The target is a chemosensory protein from Neoptera: MKSLLILCLVIAAVWARPETYDTRYDDFDAETLVENVRLLKAYGHCFLGTGPCTPEGSDFKKTIPDALRTGCGKCTAKQRHLIRVVVQGFRSKTPDLWQQLVKKEDPNGQYKEIFTRFLNGSD

The starting design is a 63-residue minibinder: SQEERVRQTMRRLQKALEHAPSKEEGRRILAEAQRVLRENPGHVDEKSRRILTAMEQDVYLMQ

The two are predicted to dock like this:
């Protein structure tokens, strides 16, 4: 009987998936980040793997592949806002880094349509 | 207002940090920003605190 209870708990844990990404940094100030171009570049290099990360940057970096592939499918409303602000900052202020990030994460343009829909969303 | 003047000072220091030629100069600019907030208690709005946090991250990431 105890062995069945342990197995049921393990099976339930495997099937329990978080609905959203970790919300610890939902109040991160993306607007102030993109106002500082050197800081924006440093975050870009963190995400590329060509420079160091803050603790926040390390955690953001872990979510990038899934957010790209799902069009931010697991994002909270605050996370959608954060990502749109940061991406707009990269595209407008550091386009070379933006192109490098796209090449690293989506070299064949496979997720361009779903991610562009997310970027243009109004939520 | 005094809050606006503090915020404008913080924006100037943030811009100066963006052009700092070294981490040593970056640390000096950050120390000045910290002093401005310390010397103006009761006049520090949320934006000024967020600017300081971004400046701390900038200096942390400098080579």
């Amino acid at each position: 009987m105890k062995s069945l209870l342990i197995l049921c708990l393990v099976i339930a844990a495997v099937w329990a998936r978080p609905e959203t990404y970790d919300t610890r940094y939902d109040d991160f100030d993306a607007e102030t980040l993109v106002e500082n171009v050197r800081l924006l570049k440093a975050y870009g290099h963190c995400f590329l793997g060509t420079g160091p990360c803050t603790p926040e940057g390390s955690d953001f970096k872990k979510t990038i592949p899934d957010a790209l592939r799902t069009g931010c499918g697991k994002c909270t409303a605050k996370q959608r806002h954060l990502i749109r602000v940061v991406v707009q900052g990269f595209r407008s202020k550091t386009p070379d880094l933006w192109q490098q990030l796209v090449k690293k994460e989506d070299p064949n343009g496979q997720y361009k349509e779903i991610f562009t829909r997310f970027l243009n969303g109004s939520d | 207002s005094q809050e606006e003047r503090v915020r404008q000072t913080m924006r100037r220091l943030q811009k100066a940090l963006e052009h700092a030629p070294s981490k040593e100069e970056g640390r000096r600019i950050l120390a000045e920003a910290q002093r401005v907030l310390r010397e103006n208690p009761g006049h520090v709005d949320e934006k000024s605190r967020r600017i300081l946090t971004a400046m701390e991250q900038d200096v942390y990431l400098m080579q």

All the structures and outcomes that follow are computed predictions, not measurements.

## Step 1: A20T

The binder's A20 sits in a loop, where its backbone hydrogen-bonds to the target's R38. A20T gives it a larger, branched side chain.

The variant's predicted grip on the target is about as tight as before, so the starting design remains the parent, the design on which the next change is made. T20 keeps the same hydrogen bond, which probably depends little on the side chain.

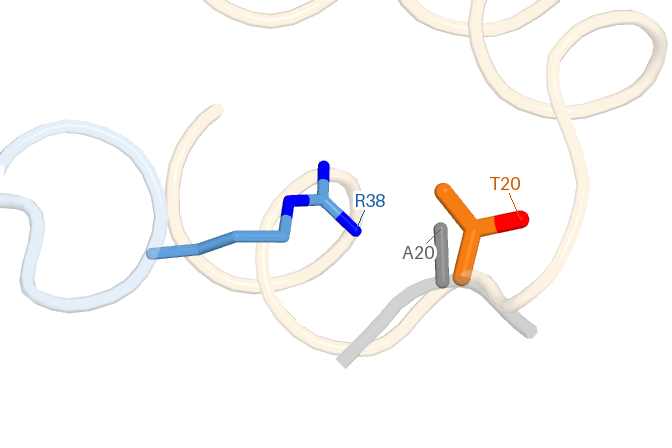
A20T beside the target's R38, with the old side chain in gray, the new one in orange and the target in blue. Dashes in these pictures mark polar contacts in a single prediction; a bond that most other predictions lack is treated as absent in the text.

## Step 2: Y60F

Y60, on the binder's third helix, rests against the target's T54. Y60F removes its hydroxyl group.

The likely effect is that modelled binding gets neither stronger nor weaker, and the parent stays. F60 still lies against T54, suggesting that the ring is enough for this contact.

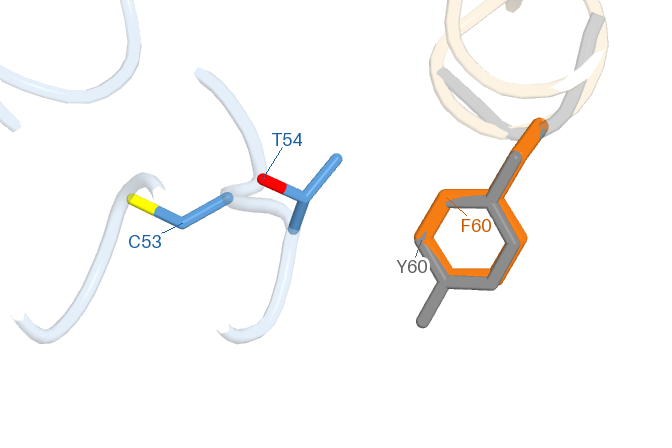
Y60F with the target's C53 and T54.

## Step 3: L61F

Next door, the binder's L61 nestles among the target's A42, Y43, P52, C53 and T54. L61F puts an aromatic ring there.

Predicted affinity worsens, and the change is dropped. The variant cannot be placed on the target with confidence, so its contacts are unknown. Phenylalanine is hydrophobic like leucine, but may be too large or too flat for this mostly nonpolar patch.

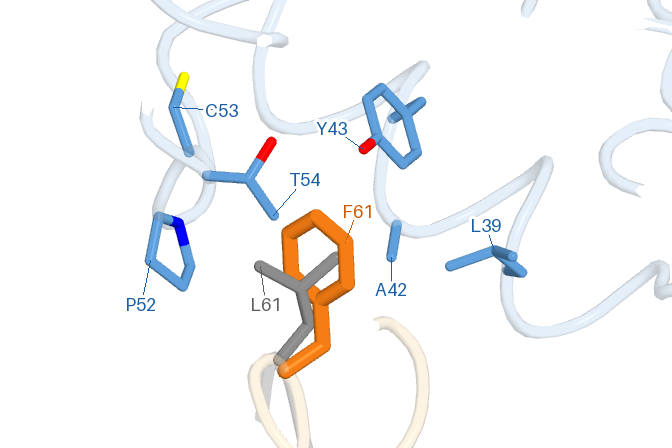
L61F among the target's L39, A42, Y43, P52, C53 and T54.

## Step 4: E18K and L61V

E18K reverses the charge of a first-helix binder residue that touches the target's N36 and hydrogen-bonds through its backbone to R38. L61V shortens the leucine in the patch around the target's Y43.

With both in place, predicted binding falls, and neither is kept. No reliable bound structure emerges. Valine may not reach far enough, and lysine may be repelled by the target's R38, but the two effects cannot be separated.

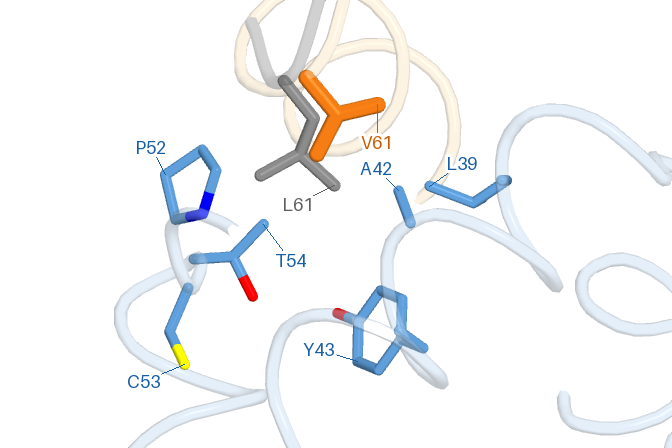
L61V among the target's L39, A42, Y43, P52, C53 and T54.

## Step 5: L61K

L61K puts a long, positively charged side chain where the binder's leucine meets the target's A42, Y43 and the loop from P52 to T54.

It would seem that this leaves computed affinity far lower, so leucine stays. The binder's position becomes uncertain. A plausible reason is the cost of taking a charge out of water and pressing it against a largely nonpolar surface.

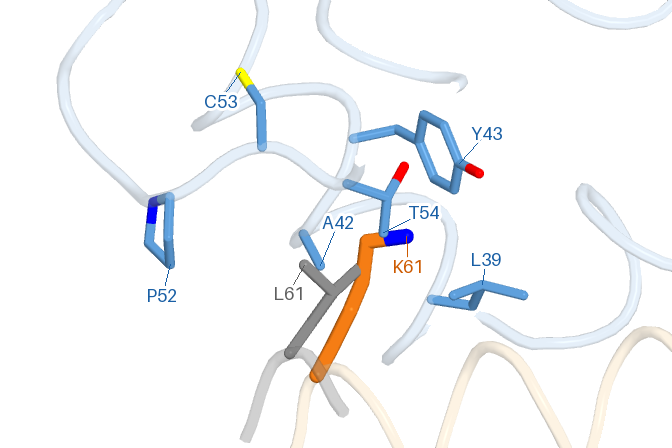
L61K among the target's L39, A42, Y43, P52, C53 and T54.

## Step 6: I51S

I51, on the binder's third helix, only grazes the target's T32. I51S makes it small and polar.

Predicted binding stays put, as does the parent. S51 has no consistent contact with the target, and the binder's K47 loses its salt bridge to the target's E35. Neither the grazing contact nor that bridge appears essential here.

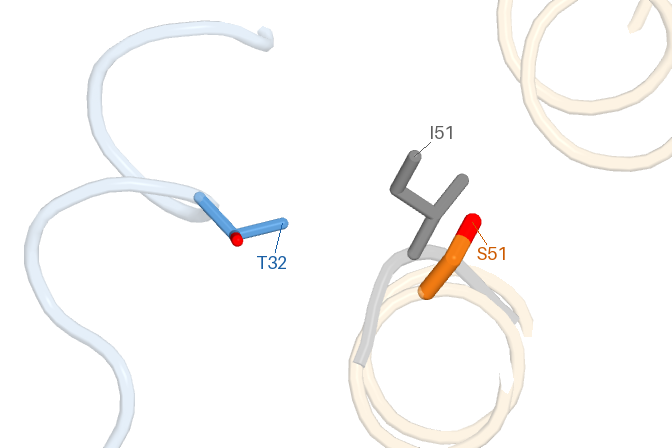
I51S near the target's T32.

## Step 7: L17F

The backbone of L17, on the binder's first helix, hydrogen-bonds to the target's R38. L17F enlarges the side chain.

The variant's modelled grip is looser than before, and it is set aside. There is no trustworthy arrangement of the complex, and a backbone contact alone does not explain the loss. Perhaps the ring disturbs how the binder's own helices fit together.

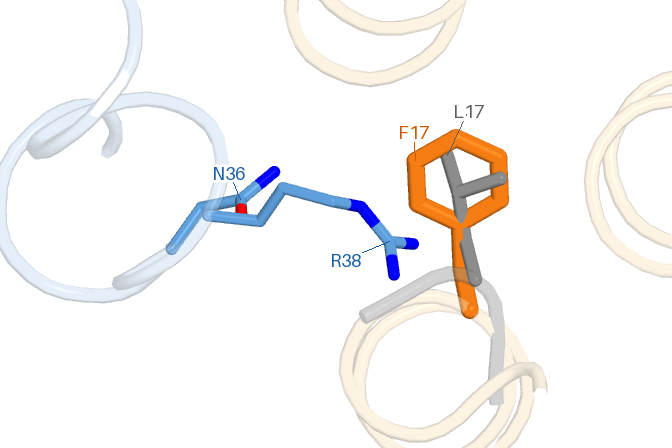
L17F with the target's N36 and R38.

## Step 8: R50K

R50, on the binder's third helix, leans on the target's D29. R50K keeps the positive charge but carries it on a smaller group.

The predicted effect is that binding gets stronger, and this variant becomes the parent. K50 touches D29 just as arginine did, so the contacts do not explain the gain. Lysine may simply fit more easily beside that acidic residue.

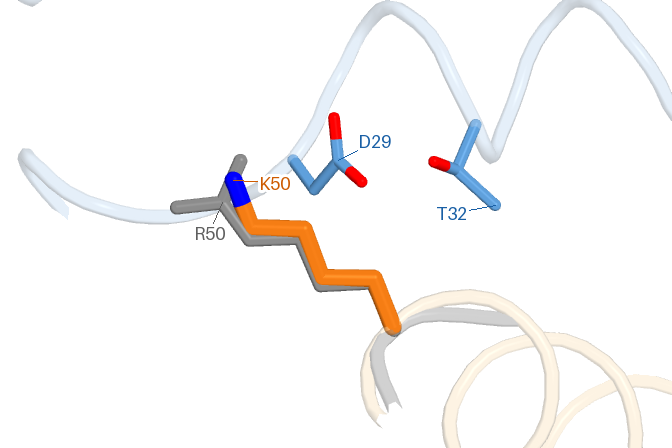
R50K with the target's D29 and T32.

## Step 9: A54G and Y60E

Both changes fall on the binder's third helix. A54G removes a methyl group that brushes the target's T32 and L39, while Y60E swaps the ring lying against the target's T54 for an acid.

Computed affinity worsens, and the pair is discarded. G54 only skims L39, and E60 hardly reaches T54. Losing the ring, which Y60F preserved, could be responsible, as could glycine's tendency to destabilize a helix.

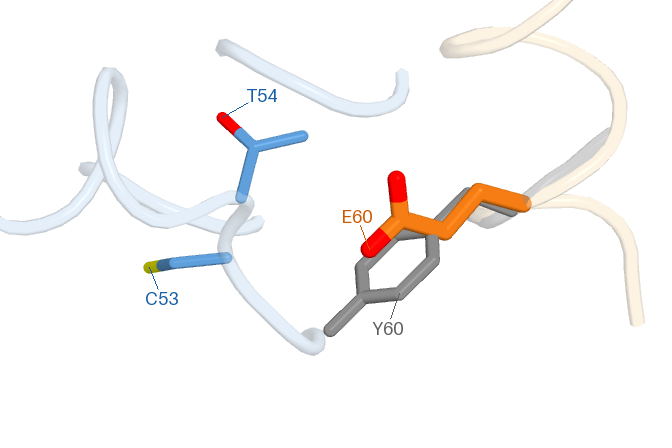
Y60E with the target's C53 and T54.

## Step 10: L17F

L17F returns, now on the parent carrying K50. The binder's leucine again meets the target through a backbone hydrogen bond to R38.

With the ring in place, predicted binding falls sharply, and L17 is retained. Once more the complex is too uncertain to interpret. A loss on both parents suggests that this position has little room for a ring.

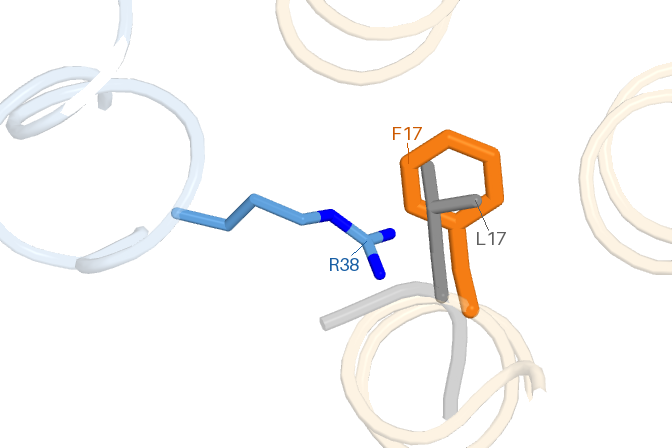
L17F beside the target's R38.

## Step 11: Q57Y

Q57, on the binder's third helix, lies against the target's L39 and T54 and hydrogen-bonds to its Y43. Q57Y replaces the flexible amide with a phenol.

This appears to leave predicted affinity lower, so glutamine stays. No dependable binding mode is found. Tyrosine can form hydrogen bonds too, but its longer, stiffer side chain probably cannot reproduce glutamine's geometry.

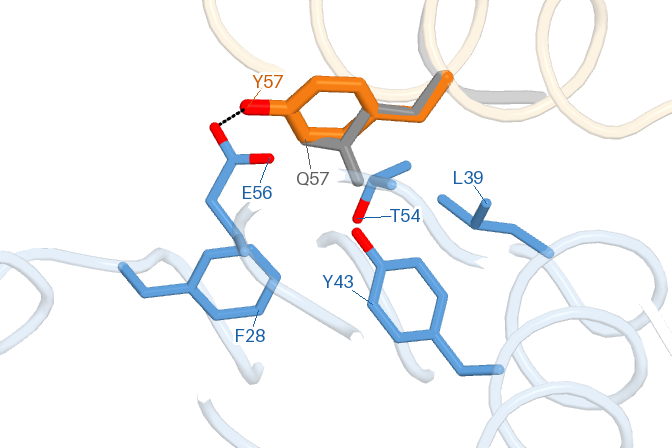
Q57Y with the target's F28, L39, Y43, T54 and E56.

## Step 12: L61S

L61S puts a small polar residue in place of the binder's leucine, which spans the target's A42, Y43, P52, C53 and T54.

Predicted binding goes down a long way, and the parent is unchanged. The variant has no well-defined position on the target. Serine presumably leaves the patch unfilled. Taken with the other replacements, this suggests that both leucine's shape and its hydrophobicity matter.

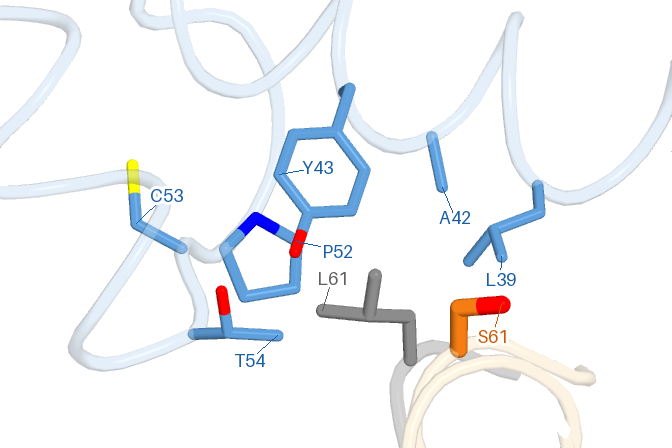
L61S among the target's L39, A42, Y43, P52, C53 and T54.

## Step 13: L17Y and A54R

L17Y adds a ring where the binder's backbone bonds to the target's R38. A54R puts a long, charged side chain where alanine lightly touches the target's T32 and L39.

The variant's expected grip is far looser, and neither change survives. Its contacts cannot be reliably modelled. The L17F results cast suspicion on tyrosine, though arginine may also crowd the interface.

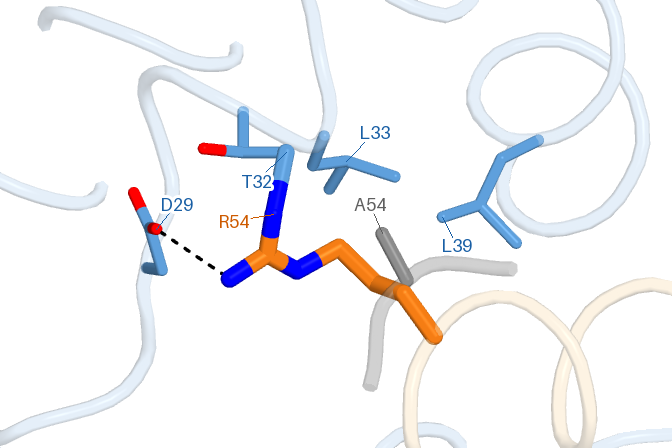
A54R with the target's D29, T32, L33 and L39.

## Step 14: Q14F

Q14, on the binder's first helix, makes only glancing contact with the target's T32 and N36. Q14F exchanges its amide for a hydrophobic ring.

The computed effect is that binding gets much stronger, and Q14F joins R50K in the parent. F14 presses against both T32 and N36, although the binder's Q57 loses contact with the target's L39. The ring probably fills space that glutamine left open, burying surface without needing hydrogen-bond partners.

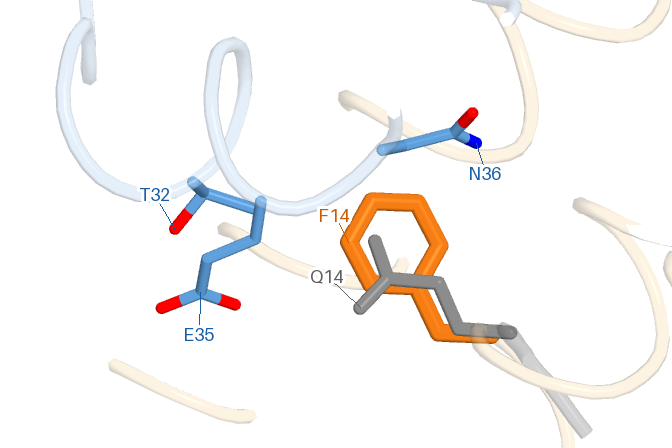
Q14F with the target's T32, E35 and N36.

## Step 15: E18N

In this parent, the binder's E18 touches the target's N36, hydrogen-bonds to the backbone of V37 and uses its own backbone to bond to R38. E18N makes it shorter and neutral.

Predicted affinity worsens greatly, so glutamate stays. N18 keeps those contacts and even adds a hydrogen bond to the backbone of R38, so they do not account for the drop. Side-chain length or charge may matter more than the added bond.

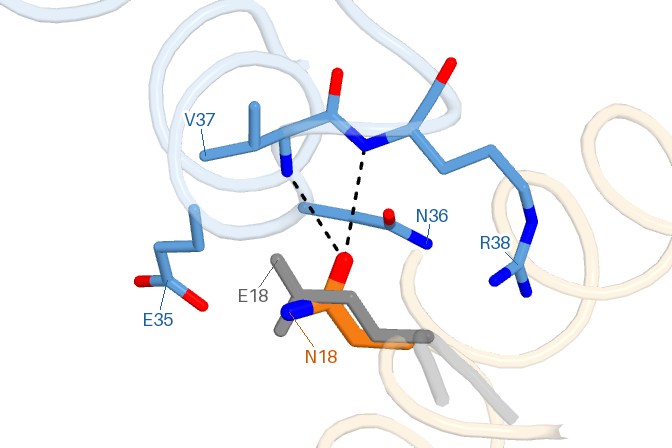
E18N with the target's E35, N36, V37 and R38.

## Step 16: Q2R and D58L

Q2R alters a first-helix binder residue with no stable target contact. D58L removes a third-helix acid that hydrogen-bonds to the target's N36, forms a salt bridge with R38 and touches L39.

With both in place, predicted binding rises, and both enter the parent. R2 still has no regular partner, while L58 lies against R38 and L39. The binder's F14 gains contact with the target's L39 and a backbone hydrogen bond to N36. The binder's E18 now rests on the target's V37 but loses its backbone bond to R38.

Leucine seems the likelier cause, since nonpolar packing avoids the cost of stripping water from an acid, but neither change is tested alone.

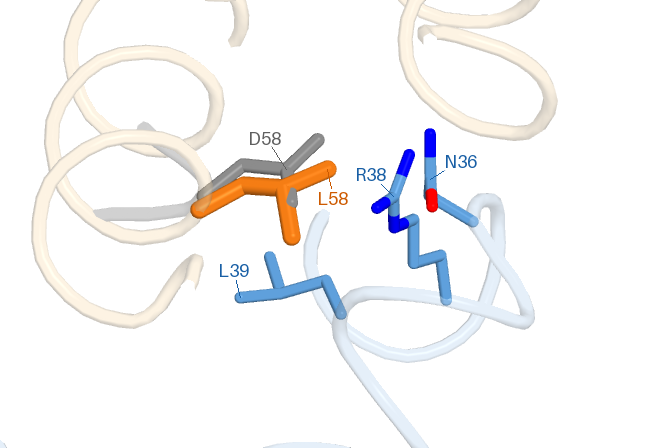
D58L with the target's N36, R38 and L39.

## Step 17: K47Q and L58D

K47Q neutralizes a third-helix binder lysine that hydrogen-bonds to the target's T32 and pairs with E35. L58D restores aspartate where leucine meets the target's R38 and L39.

The pair seems to leave modelled affinity lower, and is not kept. Q47 holds on to T32 but loses the salt bridge. D58 regains its polar contacts, and the shifts around the binder's F14 and E18 are reversed. Losing the same bridge made little difference in step 6, which points toward position 58 without proving it.

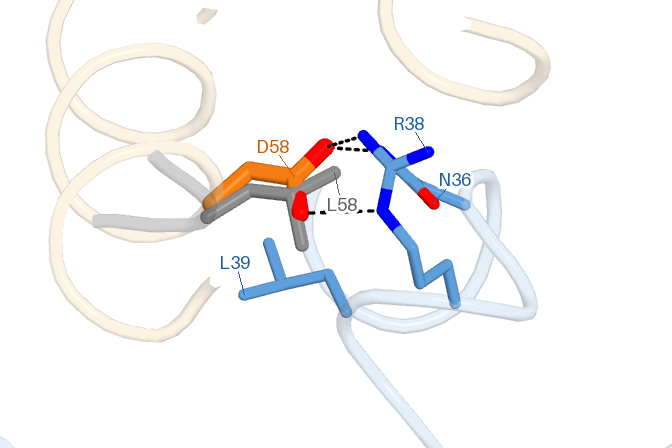
L58D with the target's N36, R38 and L39.

## Step 18: E18R

The binder's E18 now lies against the target's N36, V37 and R38 and hydrogen-bonds to the backbone of V37. E18R makes it longer and positive.

Predicted binding stays roughly put, and the parent keeps E18. R18 retains only the packing against V37. Since charge reversal is tolerated, the loss with E18N may reflect length or asparagine's poor fit in helices, although the parents differ.

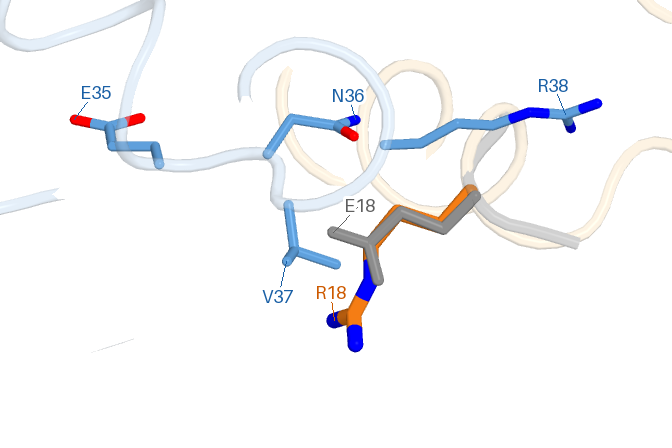
E18R with the target's E35, N36, V37 and R38.

## What this target wants

The best design comes from step 16. It carries Q2R, Q14F, R50K and D58L, and is predicted to bind far better than the start: SREERVRQTMRRLFKALEHAPSKEEGRRILAEAQRVLRENPGHVDEKSRKILTAMEQLVYLMQ

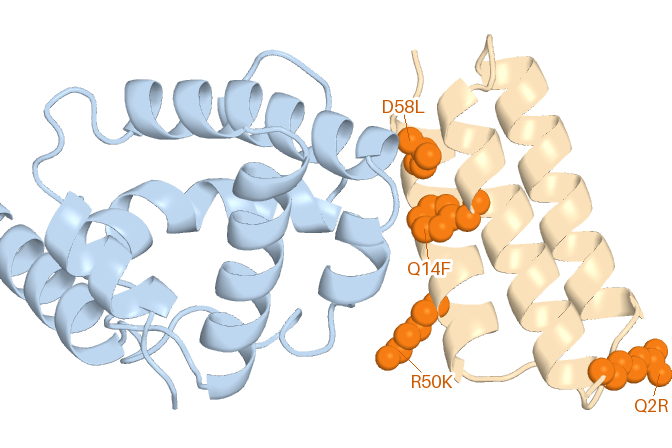
The final complex, with the target in pale blue, the binder in pale orange and the changed side chains as orange spheres.

The predictions favor well-fitted hydrophobic side chains. Phenylalanine at binder position 14, covering the target's T32, N36 and L39, brings the largest gain. Leucine at 61 suits the target's A42, Y43 and P52 to T54 loop better than any replacement tried. Leucine also looks preferable to aspartate at 58, against the target's R38 and L39, though that evidence comes from paired changes.

Around these, the models favor the binder's Q57 for its hydrogen bond to the target's Y43, and lysine at 50 beside the target's D29. Binder position 60 accepts tyrosine or phenylalanine, and 18 accepts glutamate or arginine. The binder's R11 and K47 form salt bridges with the target's E35, though R11 is untested and the K47 bridge may be dispensable. The backbones of its L17 and A20 hold the target's R38.

On the binder, the predictions argue against rings at 17, tyrosine at 57, asparagine at 18, and aromatic, charged or small polar residues at 61. Valine at 61, glutamate at 60, lysine at 18, and glycine or arginine at 54 also deserve caution, though each appears only alongside another change.